# Substitution by substitution: an antibody against a centipede MBD protein

The surface covered by this antibody consisted of a short helix and the loops on either side of it, in an MBD domain-containing protein from the centipede *Strigamia maritima*. Glutamate, asparagine and glutamine made it largely polar, with tyrosine, valine, leucine and proline scattered among them.

Target sequence: MRKKPTQPVSIPPFKPRSKVERAPVPGKSGWIREQVQHQSGATAGQWVVYFYPPGQQVKLRSRPEVRSYCENELNEPYVAADYD

Starting antibody Fv, heavy and light variable domains: VH: EVQLQESGPSLVKPSQTLSLTCSVTGDSVSSHSWSWIRKFPGNKLEYMGYIMGGDYTTYHPSLKSRISITRDTSKNQYYLQLNSVTTEDTATYYCASRGGHVWGAGTTVTVSS VL: DIVLTQSPATLSVTPGDSVSLSCRASQSVSFFLHWYQQKSHESPRLLIKYADRLLSGIPSRFSGSGSGTDFTLSINSVETEDFGMYFCQQTLSSPKTFGGGTKLEIK

The predicted pose of the binder on its target:
Amino acid sequence: MRKKPTQPVSIPPFKPRSKVERAPVPGKSGWIREQVQHQSGATAGQWVVYFYPPGQQVKLRSRPEVRSYCENELNEPYVAADYD
Amino acid sequence: EVQLQESGPSLVKPSQTLSLTCSVTGDSVSSHSWSWIRKFPGNKLEYMGYIMGGDYTTYHPSLKSRISITRDTSKNQYYLQLNSVTTEDTATYYCASRGGHVWGAGTTVTVSS
Amino acid sequence: DIVLTQSPATLSVTPGDSVSLSCRASQSVSFFLHWYQQKSHESPRLLIKYADRLLSGIPSRFSGSGSGTDFTLSINSVETEDFGMYFCQQTLSSPKTFGGGTKLEIK
Repeated sequence: MRKKPTQPVSIPPFKPRSKVERAPVPGKSGWIREQVQHQSGATAGQWVVYFYPPGQQVKLRSRPEVRSYCENELNEPYVAADYD
Repeated sequence: EVQLQESGPSLVKPSQTLSLTCSVTGDSVSSHSWSWIRKFPGNKLEYMGYIMGGDYTTYHPSLKSRISITRDTSKNQYYLQLNSVTTEDTATYYCASRGGHVWGAGTTVTVSS
Repeated sequence: DIVLTQSPATLSVTPGDSVSLSCRASQSVSFFLHWYQQKSHESPRLLIKYADRLLSGIPSRFSGSGSGTDFTLSINSVETEDFGMYFCQQTLSSPKTFGGGTKLEIK
């Protein structure tokens, strides 16, 4: 799991709205694909794709990370097209 | 509950093939990915490679011309074969689950004339 | 190959001291950095996965932090059973590589 953001506080938690779309990864039981539009920082307005593997609270932020997770934690080879 | 145990020769001559066996108990060798790791004199660790479902393997690039990792479901074992050894292959060899959660006790192999 | 540089090479302490062990990667490994302990005559033991996830059964005095290229293993109030070698490992890029280790020894 990526570290949880911290630091806040009582009244706020107002967060900027993000455009978020989540769907299961076809043919990959338990995997979730998430598209997020960044709302602040140097990448504001860009869409990024994250993957969440089955049964773990881990955000995978790139294809090398997905490959490494499949190879390290799952008993399966990585096939890039499965995650398109 | 999962246990791993290495077996094989403790002495191998240069140019020969080193063959090691890892016996797996408490789980099926076909259900997970399994690795070989070695520790050289001086405490340097090297991840040699692993075998996963469908018998796919990944090997350290410096070893890929002479390493083979295979498994035998009927014996619940997996194997390391390292061809054309030199004295630089002297090390303690460990079998381990790929995630590193379970390790064998290690077996020391000396390559010497 | 990604090189992991561990420092210091040796750390001499008295039980009860708190310590930090460093692992620096030659290029980013994101959070794909893991910590192992190896005591004399034992196999490596996984302590922490993915930079900061403590494995079940590992004492809470162990913790990890960092991402990218700079990582730290911390031990709050070292106990006598903690002495031994500590290795970091990266698994983002092939080949998977280990650091050279830090020896934690009694002063």

All structures and outcomes here were computed rather than measured, with each effect judged by comparing predicted interfaces.

Each mutant was made from the incumbent, the best design up to that point, and compared with it. Antibody residues are marked heavy or light and numbered sequentially along each chain; all other residues belong to the target.

## Heavy R98Y

Heavy R98Y, in CDR-H3, left predicted binding essentially unchanged. The tyrosine rested against target Asn72, as the arginine had, suggesting that this contact did not need a positive charge. Heavy Met52 gained contact with Glu71, while some light-chain contacts disappeared. The starting design remained the incumbent.

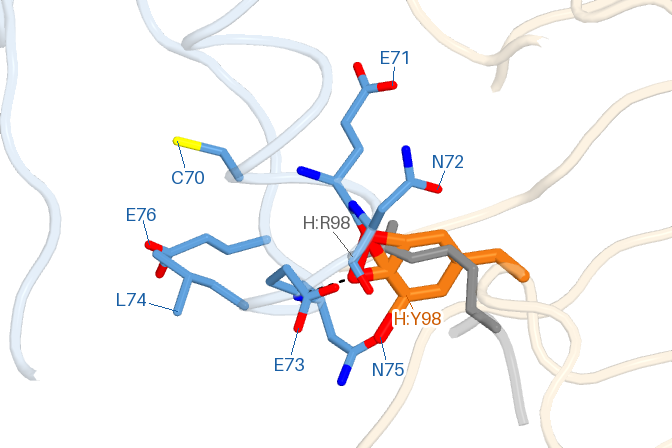
Heavy R98Y, with the old side chain in gray, the new one in orange, and target residues Cys70 to Glu76 in blue. Each close-up shows one of several predicted models, with close polar atoms joined by dashes; the text counts only contacts that most of the models share.

## Heavy Y50H

Predicted binding was about the same with heavy Y50H, in CDR-H2. The tyrosine had hydrogen-bonded to target Glu71, which the shorter histidine hardly reached. That bond may have been worth little, or new packing of heavy Met52 against Glu71 may have compensated. The substitution was not kept.

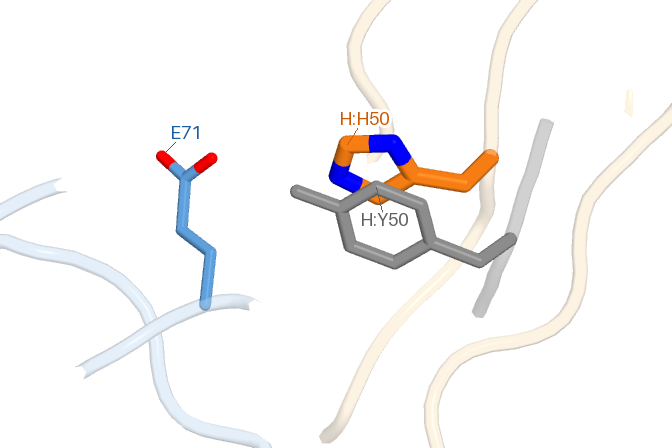
Heavy Y50H beside target Glu71.

## Heavy S31T/M52S/R98K

With heavy S31T/M52S/R98K, predicted affinity fell. Heavy Ser31 had bonded through its backbone to target Asn75, heavy Met52 had covered Glu76 and Pro77, and heavy Arg98 had met Asn72. Shrinking methionine to serine plausibly cost packing, but the mutant could not be placed reliably, so the cause remained open.

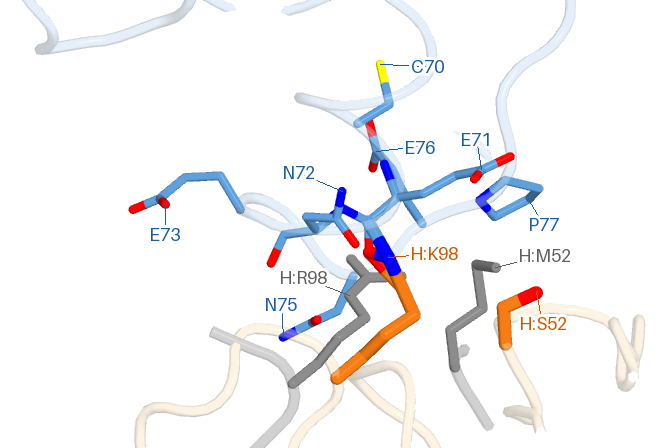
Heavy R98K and M52S near target Asn72, Glu76 and Pro77.

## Heavy S33H/Y50N/R98V

Heavy S33H/Y50N/R98V made little difference to predicted affinity and was set aside. In a shifted pose, heavy His33 replaced serine's hydrogen bond to target Asn75 with packing against Asn75 and Glu76 and a bond to the Glu76 backbone. Heavy Val98 met Glu71, but heavy Asn50 found no lasting partner, and backbone bonds from neighbouring antibody residues to Asn75 vanished. Gains and losses apparently cancelled.

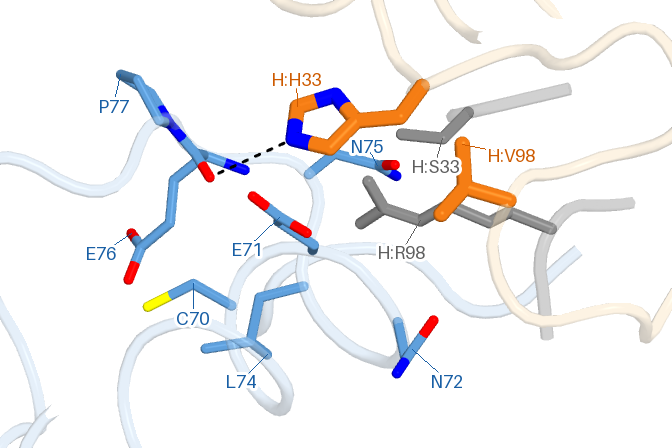
Heavy R98V and S33H with target Glu71, Asn75 and Glu76.

## Light F32W/L92W

Predicted affinity was lower for light F32W/L92W. Light Phe32 had lain against target Glu65 and Ser68, and light Leu92 against Pro64 and Glu65. Two bulky indole rings may have crowded this end of the helix, although no dependable pose emerged to show it.

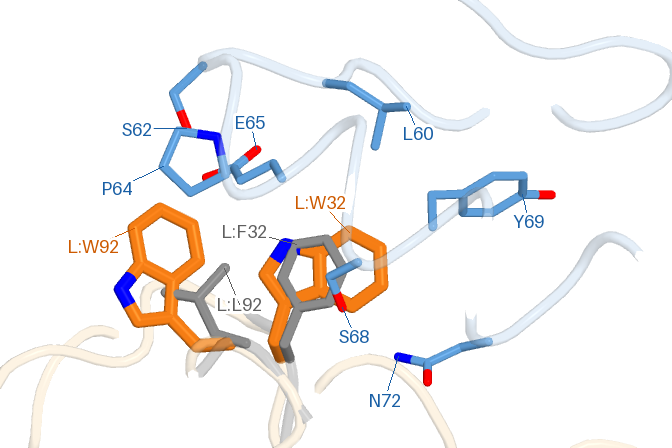
Light F32W/L92W laid onto the earlier pose, near target Pro64, Glu65 and Ser68.

## Heavy R98I and light Y50S

Combining heavy R98I with light Y50S left predicted binding roughly unchanged, and the incumbent stayed. Light Tyr50 had packed against target Tyr69 and Glu73 and hydrogen-bonded to the latter. Serine only grazed Glu73, and heavy Ile98 made little contact. As the pose moved, light Phe31 reached Leu60 and light Phe32 reached Tyr69, perhaps making up for the missing ring.

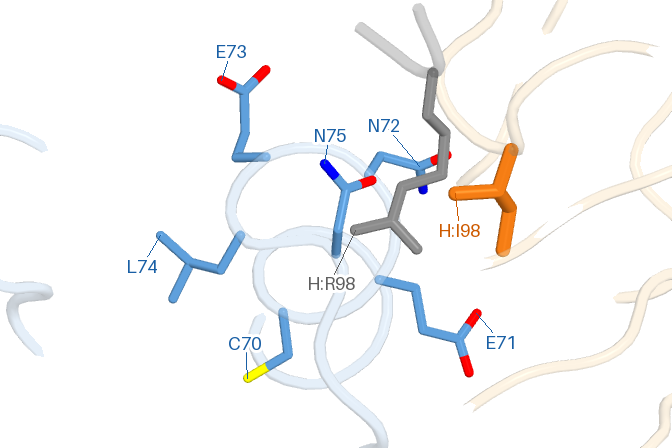
Heavy R98I alongside target Cys70 to Asn75.

## Light Y50F

Predicted affinity rose with light Y50F, in CDR-L2, and this mutant became the incumbent. Phenylalanine kept the packing against target Tyr69 and Glu73 but gave up the hydrogen bond to Glu73; elsewhere, heavy Tyr56 left Pro77. A hydroxyl must shed water to enter an interface, and this one's bond may not have repaid that cost. The contacts alone did not explain the gain.

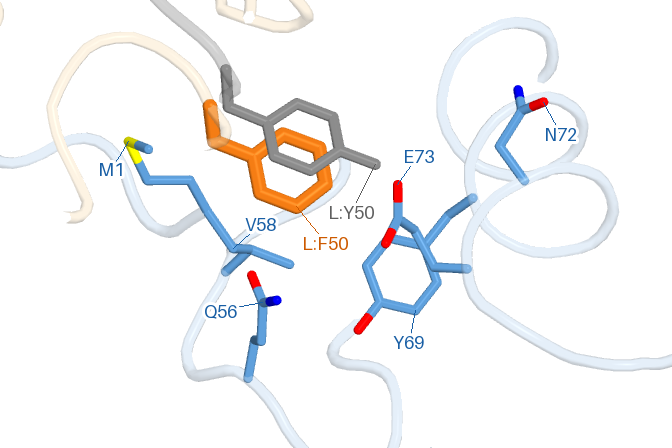
Light Y50F among target Val58, Tyr69 and Glu73.

## Light S30F/R53N/L92F

Light S30F/R53N/L92F greatly reduced predicted binding. Light Ser30 had hydrogen-bonded to target Glu65, light Arg53 to the Gln57 backbone, and light Leu92 had nestled against Pro64 and Glu65. A phenyl ring cannot replace serine's bond to a carboxylate, but without a trustworthy pose no single substitution could be blamed.

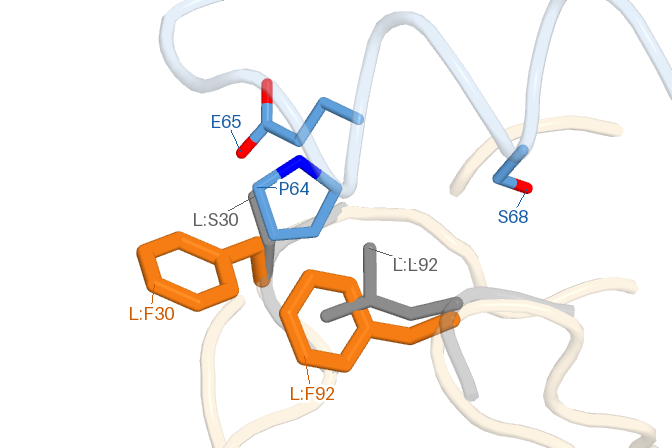
Light L92F and S30F superimposed on the earlier pose, by target Pro64, Glu65 and Ser68.

## Light R53N

On its own, light R53N decreased predicted affinity. The shorter side chain lost arginine's bond to the target Gln57 backbone and merely brushed Gln57 and Val58. The antibody shifted, gaining heavy-chain contacts with Asn75 but losing others at Pro64, Ser68 and Glu71. In this setting, asparagine seemed to lack the reach.

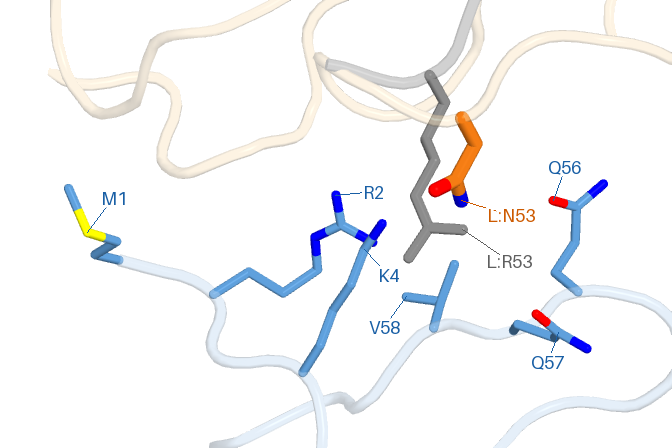
Light R53N next to target Gln56, Gln57 and Val58.

## Light F31P/F50Y/R53I

Predicted affinity fell sharply with light F31P/F50Y/R53I. This removed the light Phe31 ring from target Val58, restored the less favored tyrosine at light position 50, and left light position 53 without a side chain able to bond to Gln57. The modelled complex was too uncertain to separate these effects.

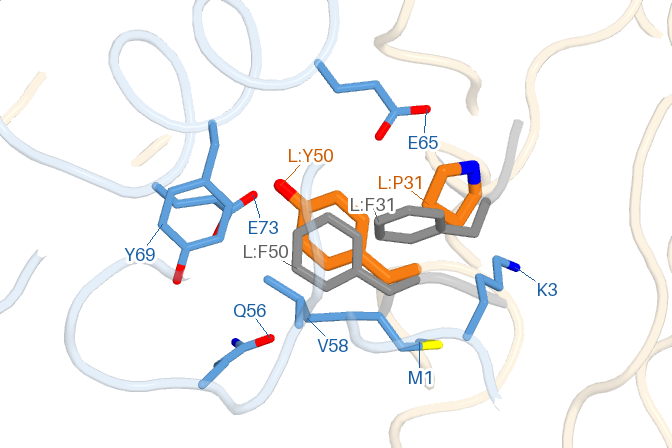
Light F50Y and F31P laid onto the earlier pose, with target Val58, Tyr69 and Glu73.

## Heavy H32N/G53Y and light S30G

Heavy H32N/G53Y with light S30G improved predicted binding, and all three were carried forward. Where glycine had made no consistent contact, heavy Tyr53 packed against target Asn75 and Pro77 and bonded to Asn75 through its backbone. Heavy Ser33 and heavy Met52 also closed in on Asn75. Together these gains may have outweighed the fading contacts of heavy Asn32 with Asn75 and light Gly30 with Glu65.

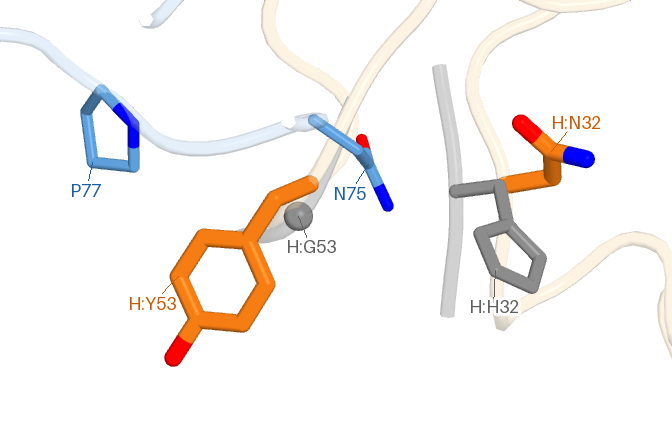
Heavy G53Y and H32N around target Asn75 and Pro77.

## Heavy M52R and light R53N

Predicted affinity increased with heavy M52R plus light R53N, giving a new incumbent. Heavy Arg52 retained methionine's contact with target Pro77 and bonded to the Asn75 backbone. The pose shifted: heavy Tyr53 left Asn75, heavy Tyr50 moved from Glu71 to Asn75, and heavy Arg98 gained a salt bridge to Glu76 and a bond to the Leu74 backbone.

Light Asn53 now made the Gln57 backbone bond it had missed earlier, so its value appeared to depend on the surrounding substitutions.

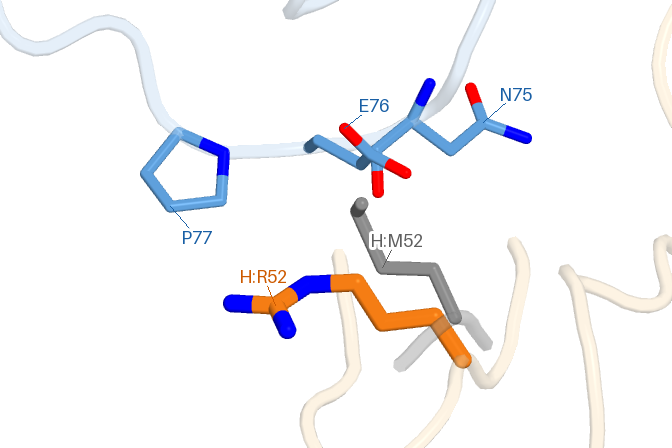
Heavy M52R near target Asn75, Glu76 and Pro77, with the old binder laid onto the new pose.

## Heavy Y50K and light F50H

Predicted affinity was far lower for heavy Y50K with light F50H. Heavy Tyr50 had leaned on target Asn75, while light Phe50 had sat among Gln56, Val58, Tyr69 and Glu73. A flexible lysine and a smaller, more polar ring may have filled those places poorly, but the prediction settled on no clear arrangement.

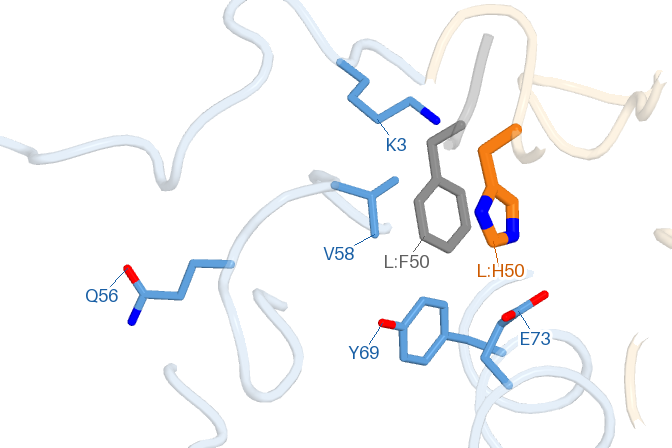
Light F50H amid target Gln56, Val58, Tyr69 and Glu73.

## Heavy Y50N/R98K and light T91N

Heavy Y50N/R98K with light T91N caused a large decrease in predicted affinity. Despite keeping the charge, heavy Lys98 reproduced neither arginine's salt bridge to target Glu76 nor its bond to Leu74. Light Asn91 lost threonine's hold on Asn72 and Glu73, bonding to Ser68 instead, and heavy Asn50 lost Asn75. The accompanying shift in pose seemed to undo much of the central polar network.

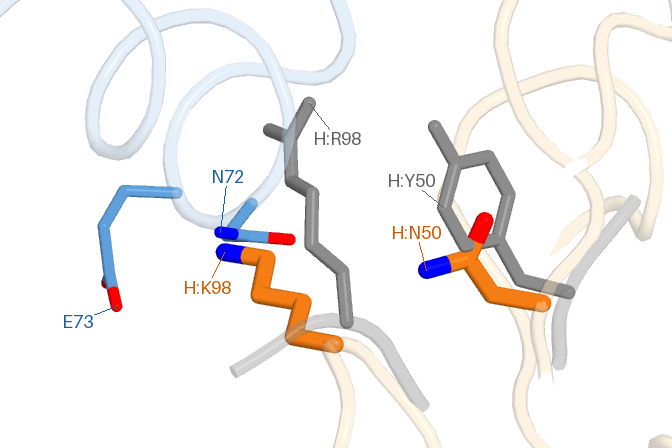
Heavy R98K and Y50N by target Asn72 and Glu73, with the old binder laid onto the new pose.

## Heavy R52Y and light F31K/L92D

Predicted binding was strongly reduced by heavy R52Y with light F31K/L92D. Heavy Arg52 had engaged target Asn75 and Pro77, light Phe31 had skimmed Arg61, and the light Leu92 backbone had bonded to Ser68 and Asn72. Removing arginine and adding aspartate near an acidic surface could have been unfavorable, though no credible pose was available to check.

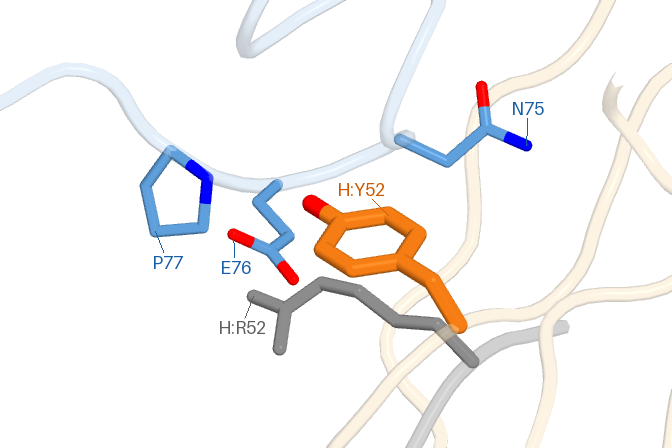
Heavy R52Y overlaid on the earlier pose, beside target Asn75, Glu76 and Pro77.

## Heavy G99T

With heavy G99T alone, predicted affinity fell steeply. Threonine pressed against target Glu73, which glycine had scarcely touched, but the antibody moved. Heavy Ser33 and heavy Tyr50 lost their packing against Asn75, and heavy Arg52 left Pro77. Glycine's small size or backbone freedom probably helped CDR-H3 fit.

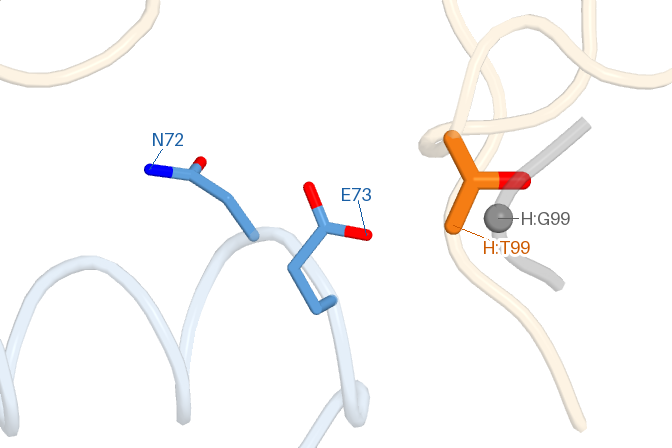
Heavy G99T facing target Asn72 and Glu73.

## Heavy Y50H/Y53S and light F31P

Predicted affinity was higher with heavy Y50H/Y53S and light F31P, and all three were kept. Heavy His50 preserved the packing against target Asn75, while heavy Ser53, like the tyrosine it replaced, had no stable partner. Light Pro31 settled against Val58, whereas phenylalanine had only skimmed Arg61. Light Phe32 gained Glu73, and light Ser94 lost a bond to Asn72. Closer light-chain packing may have helped, but no substitution was tested alone in this background.

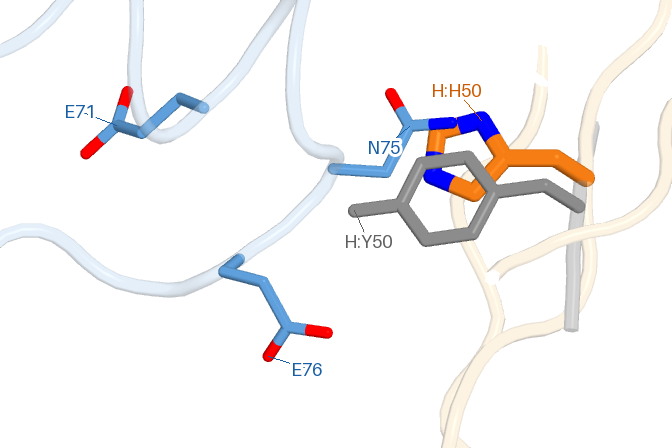
Heavy Y50H with target Glu71, Asn75 and Glu76.

## The resulting antibody

That mutant was the best overall, with predicted affinity far higher than at the start and a confidently modelled interface. It carried heavy H32N/Y50H/M52R/G53S and light S30G/F31P/Y50F/R53N.

Final sequence: VH: EVQLQESGPSLVKPSQTLSLTCSVTGDSVSSNSWSWIRKFPGNKLEYMGHIRSGDYTTYHPSLKSRISITRDTSKNQYYLQLNSVTTEDTATYYCASRGGHVWGAGTTVTVSS VL: DIVLTQSPATLSVTPGDSVSLSCRASQSVGPFLHWYQQKSHESPRLLIKFADNLLSGIPSRFSGSGSGTDFTLSINSVETEDFGMYFCQQTLSSPKTFGGGTKLEIK

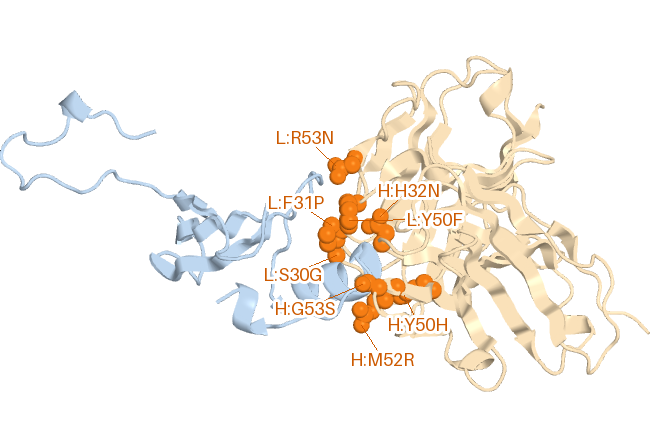
The final complex, with the target in pale blue, the antibody in pale orange and side chains that differ from the start as orange spheres.

## What this target wants from a binder

The predictions favored a polar network around target Asn72 to Glu76. Glu73 took a salt bridge from light Lys49 and hydrogen bonds from light His34 and light Thr91. Asn72 was held by light Lys96 and the backbones of light Thr91 and light Leu92. Asn75 was served by a small hydrogen-bonding residue, heavy Ser33, and a ring at heavy position 50. Long, positive side chains completed the network, with heavy Arg52 pairing with Glu76 and heavy Arg98 reaching the Leu74 backbone.

Beside this network, they favored nonpolar packing: light Phe32 along the helix, light Phe50 against Val58 and Tyr69, and compact light Pro31 on Val58. Light position 53 suited a hydrogen-bonding side chain, provided the pose let it reach the Gln57 backbone.

The clearest things to avoid were threonine in place of heavy Gly99 and tyrosine in place of light Phe50. Every combination with an aromatic or acidic residue at light position 92 also lowered predicted affinity, though none isolated that substitution. Heavy positions 50 and 98 tolerated several replacements in the starting design, but their contacts changed with the pose, so early tolerance was no assurance that they could be changed freely later.